The binder covered a surface of the SPOR domain-containing protein from Paracoccus where a helix lies beside a set of strands. Nonpolar side chains filled the middle of this patch, with charged ones, mostly arginines and a lysine, around its rim.

Target sequence: MAPVQQASVASGAPLVQIGAFDSGAIAESEWSRVSARYGELFSGKAPVVQEHKAGGRTFYRLRVAGFDNRDDARKFCAALIEAGTDCIPAVAK

Starting binder, a 91-residue minibinder: SIRERLEFFKVYLKAQDAILAGKFKEAQKYVRELKRMLEKAESKADQRRMVAQLEILYDYLEERKDLSKEAKELLEEVKEIIEKRLKKLAQ

In silico complex, binder last:
Amino acid sequence: MAPVQQASVASGAPLVQIGAFDSGAIAESEWSRVSARYGELFSGKAPVVQEHKAGGRTFYRLRVAGFDNRDDARKFCAALIEAGTDCIPAVAK
Amino acid sequence: SIRERLEFFKVYLKAQDAILAGKFKEAQKYVRELKRMLEKAESKADQRRMVAQLEILYDYLEERKDLSKEAKELLEEVKEIIEKRLKKLAQ
């Protein structure tokens, strides 16, 4: 089952980043794994996969949308980090 | 460790707030604290996580079209930290 397509996200909208991967397929697989593992925490959230180029290489940032404000995104990340999972608060361009 | 990740996370948030508020001298203080934490990190996985956070801070600085001298200096400082660490991680 394909995950939700990259949603249109308003500039400045709060996001979190939970990983960066070599391909969109790997990012999709990671979304499925993490969202299932933390189902209640991820309720109402959607994936956003964004291409990022650094050092001549292309990475696919796996980001999560659906936060009402930056503080909610930060609390989400704190919970994931405490559980041993990567999370970085960000905002949409 | 989780404790180290949470400590880095807290300083990252302060740097992000300072950059978004245009308080670049304050942001520089937090960026230098992040640099010290990165230099002490032993695992390559932790170092990559720290670099990813610094790259997000860099994105905020890079996308500003009307950067003050202080902001441009901070942008170059963050870039230098990232590039140095990525070079070491490639070895």

At the start, the binder's first helix laid Leu6, Phe9, Tyr12 and Leu13 across a stretch that included the target's Ile81, Ile88 and Pro89, and its Asp17 paired with the target's Arg74. Its third helix ran along the strands, from the target's Asp86 to Lys93.

Nothing was measured in a laboratory: every structure was computed, and each effect was judged by how a prediction model rated the interface. Each step made one or more swaps in the template, the best binder up to that point.

## Step 1: E55Q

With E55Q, the modelled interface was essentially unchanged. The binder's Glu55, on the third helix, had only grazed the target's His52, Ala54 and Arg61, and glutamine still brushed the latter two. A charge so loosely engaged was apparently dispensable in this template.

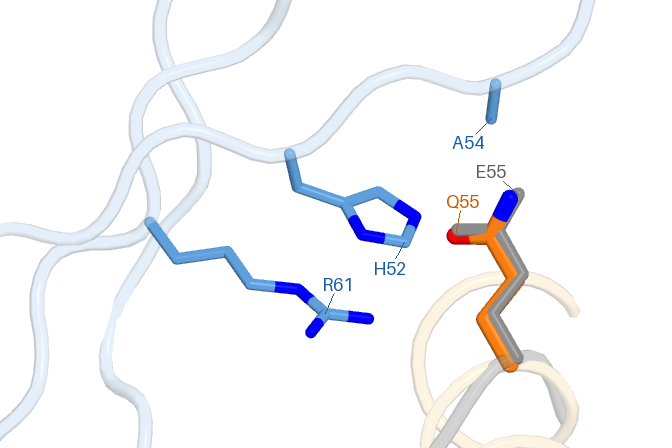
E55Q beside the target's His52, Ala54 and Arg61, with the old side chain gray, the new one orange and target residues blue. Here and below, any dashes link polar atoms that lie close in one sampled model; only those that persist from model to model count as bonds in the text.

## Step 2: Q53V

Q53V made no appreciable difference to predicted binding. Glutamine and valine both rested against the target's Ile88 from the third helix. Valine suits a nonpolar neighbour, but it reached no new partner, and the template kept Gln53.

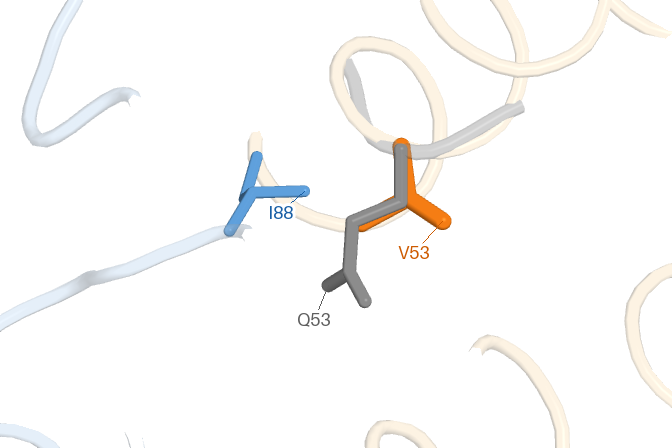
Q53V with the target's Ile88.

## Step 3: L20W and A52L

Together, L20W and A52L left the modelled interface about level. On the first helix, tryptophan lay against the target's Arg70 as leucine had. On the third, Leu52 skimmed the target's Ala20 and His52 instead of Ile88. Elsewhere, the binder's Glu55 and Tyr60 gained hydrogen bonds, while its Ile2, Gln16 and Ile56 lost contacts, so gains and losses may have cancelled.

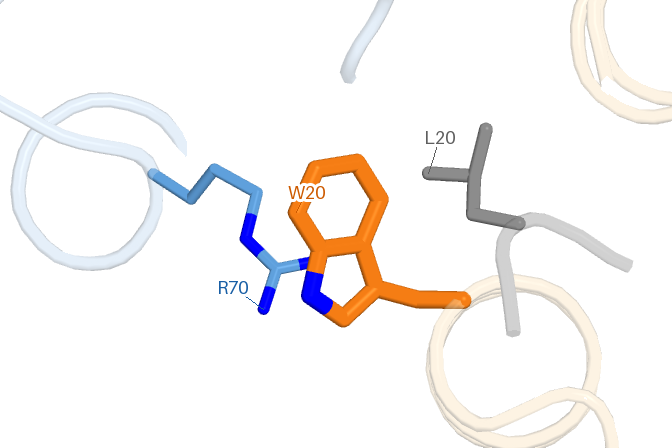
L20W with the target's Arg70.

## Step 4: L20K

The L20K variant was expected to bind about as well as the template. Lysine kept the contact with the target's Arg70, despite bringing like charges together. Its flexibility may have eased the repulsion.

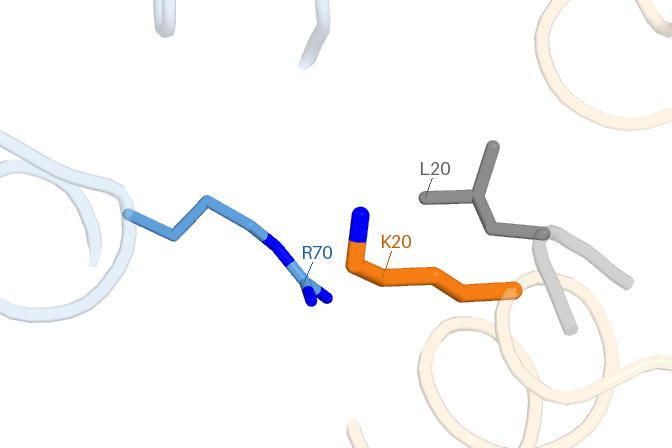
L20K beside the target's Arg70.

## Step 5: R49H

Predicted binding held steady with R49H. The binder's Arg49, on the third helix, had formed a salt bridge with the target's Asp86. Histidine gave up that bridge but touched the target's Ile81, Asp86 and Ile88 and hydrogen-bonded to the Cys87 backbone, a different set of contacts with no net advantage.

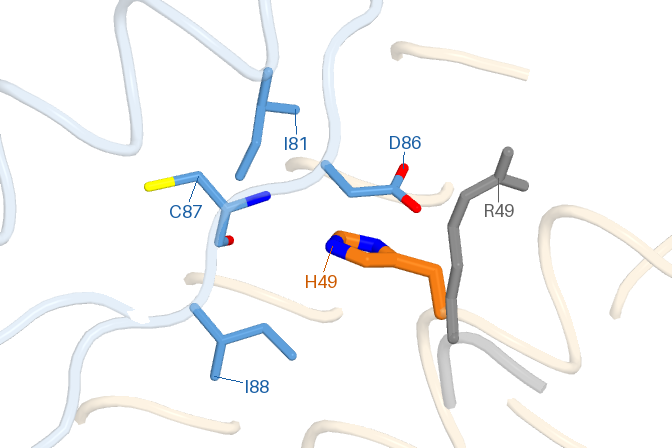
R49H among the target's Ile81, Asp86, Cys87 and Ile88.

## Step 6: A52G and D59G

The modelled interface deteriorated when A52G and D59G were combined. The binder's Ala52 had only brushed the target's Ile88, whereas Asp59 had formed a salt bridge with the target's Arg61 and leaned on Lys93. Neither glycine held a lasting contact, and the binder's Ile56 slipped off Ile88. The lost charge pair was a plausible cause, but glycines also loosen helices, and the two swaps could not be separated.

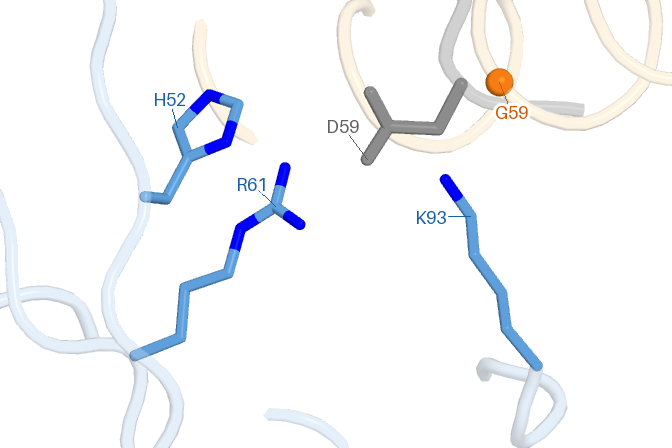
D59G with the target's His52, Arg61 and Lys93.

## Step 7: L20Y

L20Y neither raised nor lowered predicted binding appreciably. Tyrosine sat against the target's Arg70, like the leucine it replaced. An aromatic ring can stack on arginine, but that brought no evident benefit here.

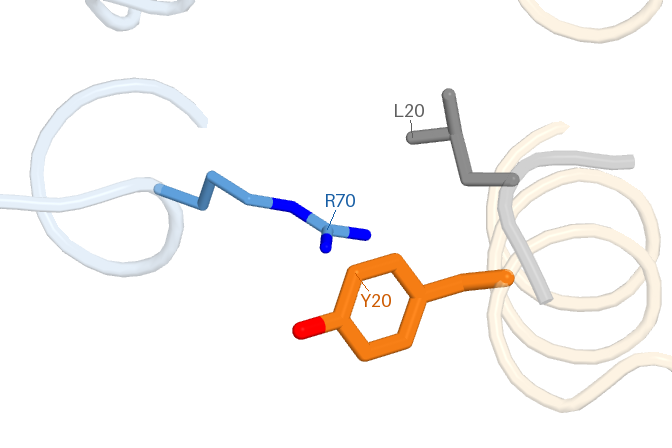
L20Y against the target's Arg70.

## Step 8: D17H and E63D

The variant carrying D17H and E63D was expected to be a much weaker binder. His17 no longer engaged the target, ending the salt bridge to its Arg74. The shorter Asp63, on the third helix, still touched the target's Lys93 but lost that salt bridge too.

Nearby, the binder's Gln16 lost its hydrogen bonds to the target's Arg74 and Pro89 backbone, and Tyr12 stopped leaning on Pro89, although Phe9 reached Arg74. This disturbance suggested that Asp17 helped seat the first helix, but neither swap was tested alone.

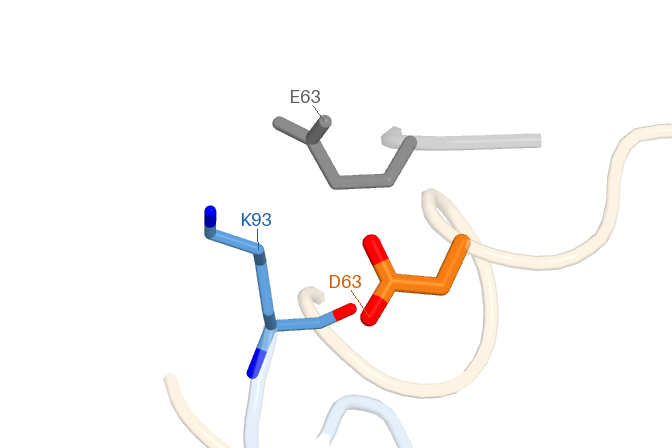
E63D beside the target's Lys93.

## Step 9: R49L

After R49L, the modelled interface stood roughly where it had. Leucine touched the target's Asp86 and Ile88 without forming a salt bridge. As with histidine, losing the arginine cost little, perhaps because the binder's Arg5 also paired with Asp86.

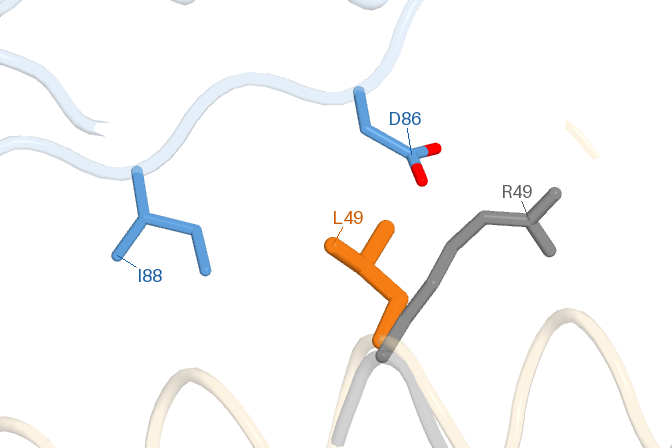
R49L with the target's Asp86 and Ile88.

## Step 10: D59R

D59R made the modelled interface deteriorate sharply. The variant could not be placed reliably on the target, so its contacts were unknown. In the template, Asp59 had sat by the target's Arg61 and Lys93, and reversing its charge probably turned attraction into repulsion. This fitted the setback seen when glycine removed that charge in step 6.

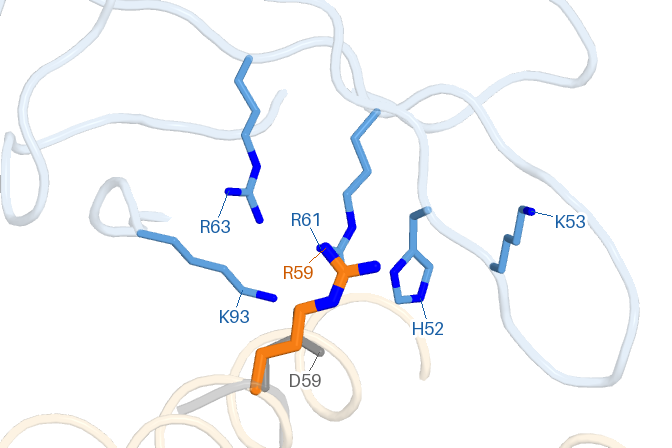
D59R laid onto the earlier design's pose, with the target's His52, Lys53, Arg61, Arg63 and Lys93.

## Step 11: L13E

With L13E, the design was expected to be a weaker binder. Leu13, on the first helix, had lain against the target's Arg74 and Pro89. Glutamate still touched Arg74 and hydrogen-bonded to it through its own backbone, but made no salt bridge and lost Pro89. The binder's Phe9 also reached Arg74. The likely cost was an unpaired charge in a spot suited to nonpolar carbon.

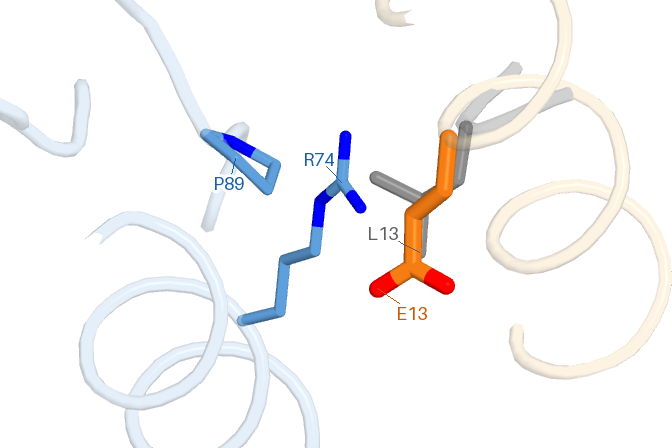
L13E with the target's Arg74 and Pro89.

## Step 12: L20F and Q53Y

The modelled interface improved with L20F and Q53Y, and both swaps entered the template. Phe20 met the target's Arg70, as every residue tried there had. Tyr53 kept the contact with the target's Ile88 and added a hydrogen bond to the Cys87 backbone, something neither glutamine nor valine had made. The earlier indifference of position 20 pointed toward the tyrosine, though no variant isolated it.

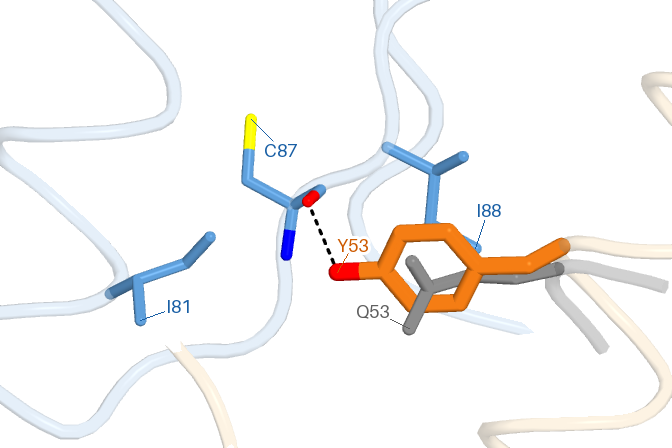
Q53Y with the target's Ile81, Cys87 and Ile88.

## Step 13: I56E

I56E gave what was expected to be a stronger binder, and it became the template. Ile56, on the third helix, had touched the target's Gln17, Ile88 and Ala90. Glutamate kept the latter two contacts and formed salt bridges with the target's Arg61 and Arg63. Unlike at position 13, the new acid found charged partners, which probably explained the gain.

The improvement came despite the binder's Asp59 losing its bridge to Arg61, Phe20 leaving the target's Arg70 and Glu63 no longer resting on Lys93.

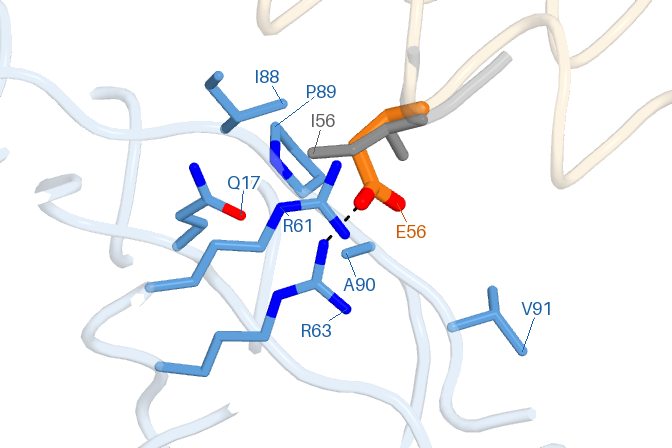
I56E among the target's Gln17, Arg61, Arg63, Ile88, Pro89, Ala90 and Val91.

## Step 14: D17E

D17E left predicted binding much the same. The binder's Asp17 by then paired with the target's Arg70 as well as Arg74, and glutamate kept both bridges while lying against Arg74. The binder's Leu13, Gln16 and Phe20 regained contacts, to no net benefit. Either acid seemed to serve, and the template kept aspartate.

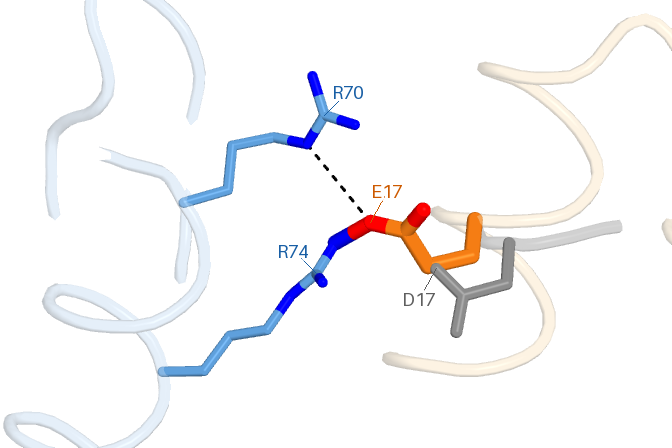
D17E with the target's Arg70 and Arg74.

## Step 15: E62Q

The modelled interface was indifferent to E62Q. The binder's Glu62, on the third helix, had only skimmed the target's Lys93, and glutamine made no lasting contact. There had apparently been little to lose.

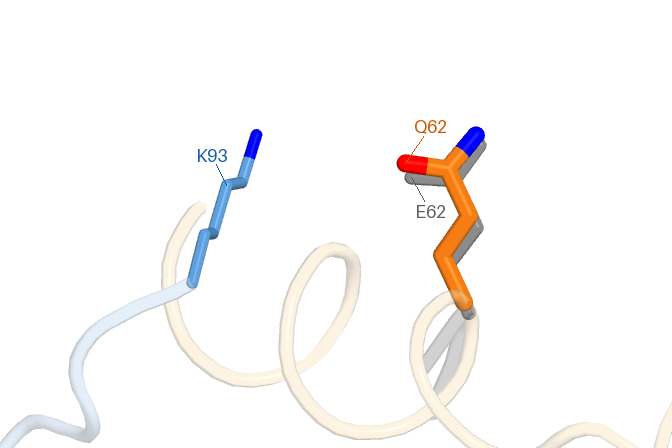
E62Q near the target's Lys93.

## Step 16: A52V and E56Q

Pairing A52V with E56Q made the modelled interface deteriorate, and the template stayed as it was. Val52 settled against the target's Ile88, which alanine had only grazed. Gln56 still touched Ile88 and hydrogen-bonded to the target's Gln17 and Arg63, but the salt bridges were gone.

The binder's Glu55 also lost a hydrogen bond to the target's His52. Restored contacts from the binder's Phe20, Asp59 and Glu63 did not compensate, nor did its Arg48 moving away from the like-charged Arg57 of the target. Losing the charge at position 56 was the likeliest cause, although the valine could have contributed.

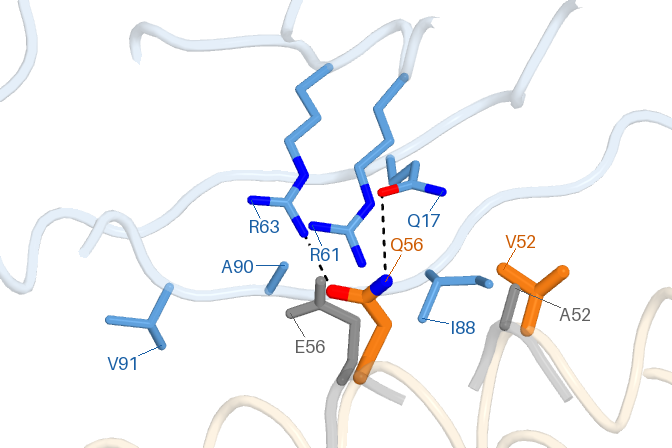
E56Q and A52V with the target's Gln17, Arg61, Arg63, Ile88, Ala90 and Val91.

## What the target wanted

The best design was the template from step 13, carrying L20F, Q53Y and I56E. It was expected to be a much stronger binder than the starting design, and its interface was modelled with confidence.

Final binder: SIRERLEFFKVYLKAQDAIFAGKFKEAQKYVRELKRMLEKAESKADQRRMVAYLEELYDYLEERKDLSKEAKELLEEVKEIIEKRLKKLAQ

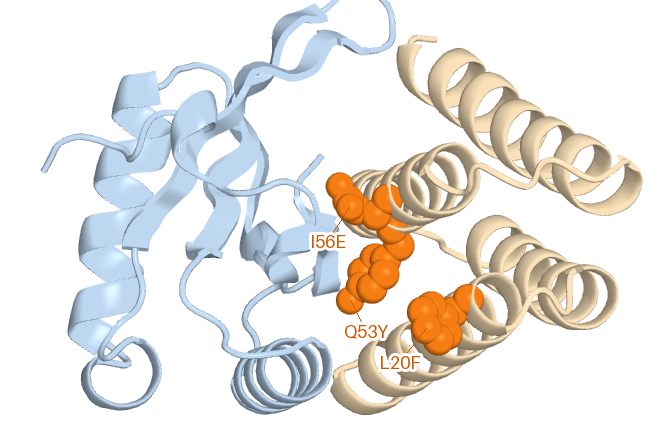
The whole final complex, with the target pale blue, the binder pale orange and side chains that differ from the start as orange spheres.

The predictions favored a nonpolar centre flanked by acids. On the binder's first helix, Leu6, Phe9 and Tyr12 covered the target's Ile81, Ile88 and Pro89, though none was varied. Position 13 preferred leucine to glutamate, and either acid at 17 could pair with the target's Arg70 and Arg74.

On the third helix, the clearest gain came from glutamate at 56, facing the target's Arg61 and Arg63. Aspartate at 59, which ended up paired with the target's Lys93, appeared worth keeping, and tyrosine at 53 probably helped by combining a ring against the target's Ile88 with a hydrogen bond to the Cys87 backbone. Binder positions 20, 49, 55 and 62 tolerated the replacements tried.

The predictions argued against a positive charge at 59 and an acid at 13. With less certainty, because the swaps came in pairs, they also disfavored glycines in the third helix, removing the charge at 17 or 56, and shortening the glutamate at 63.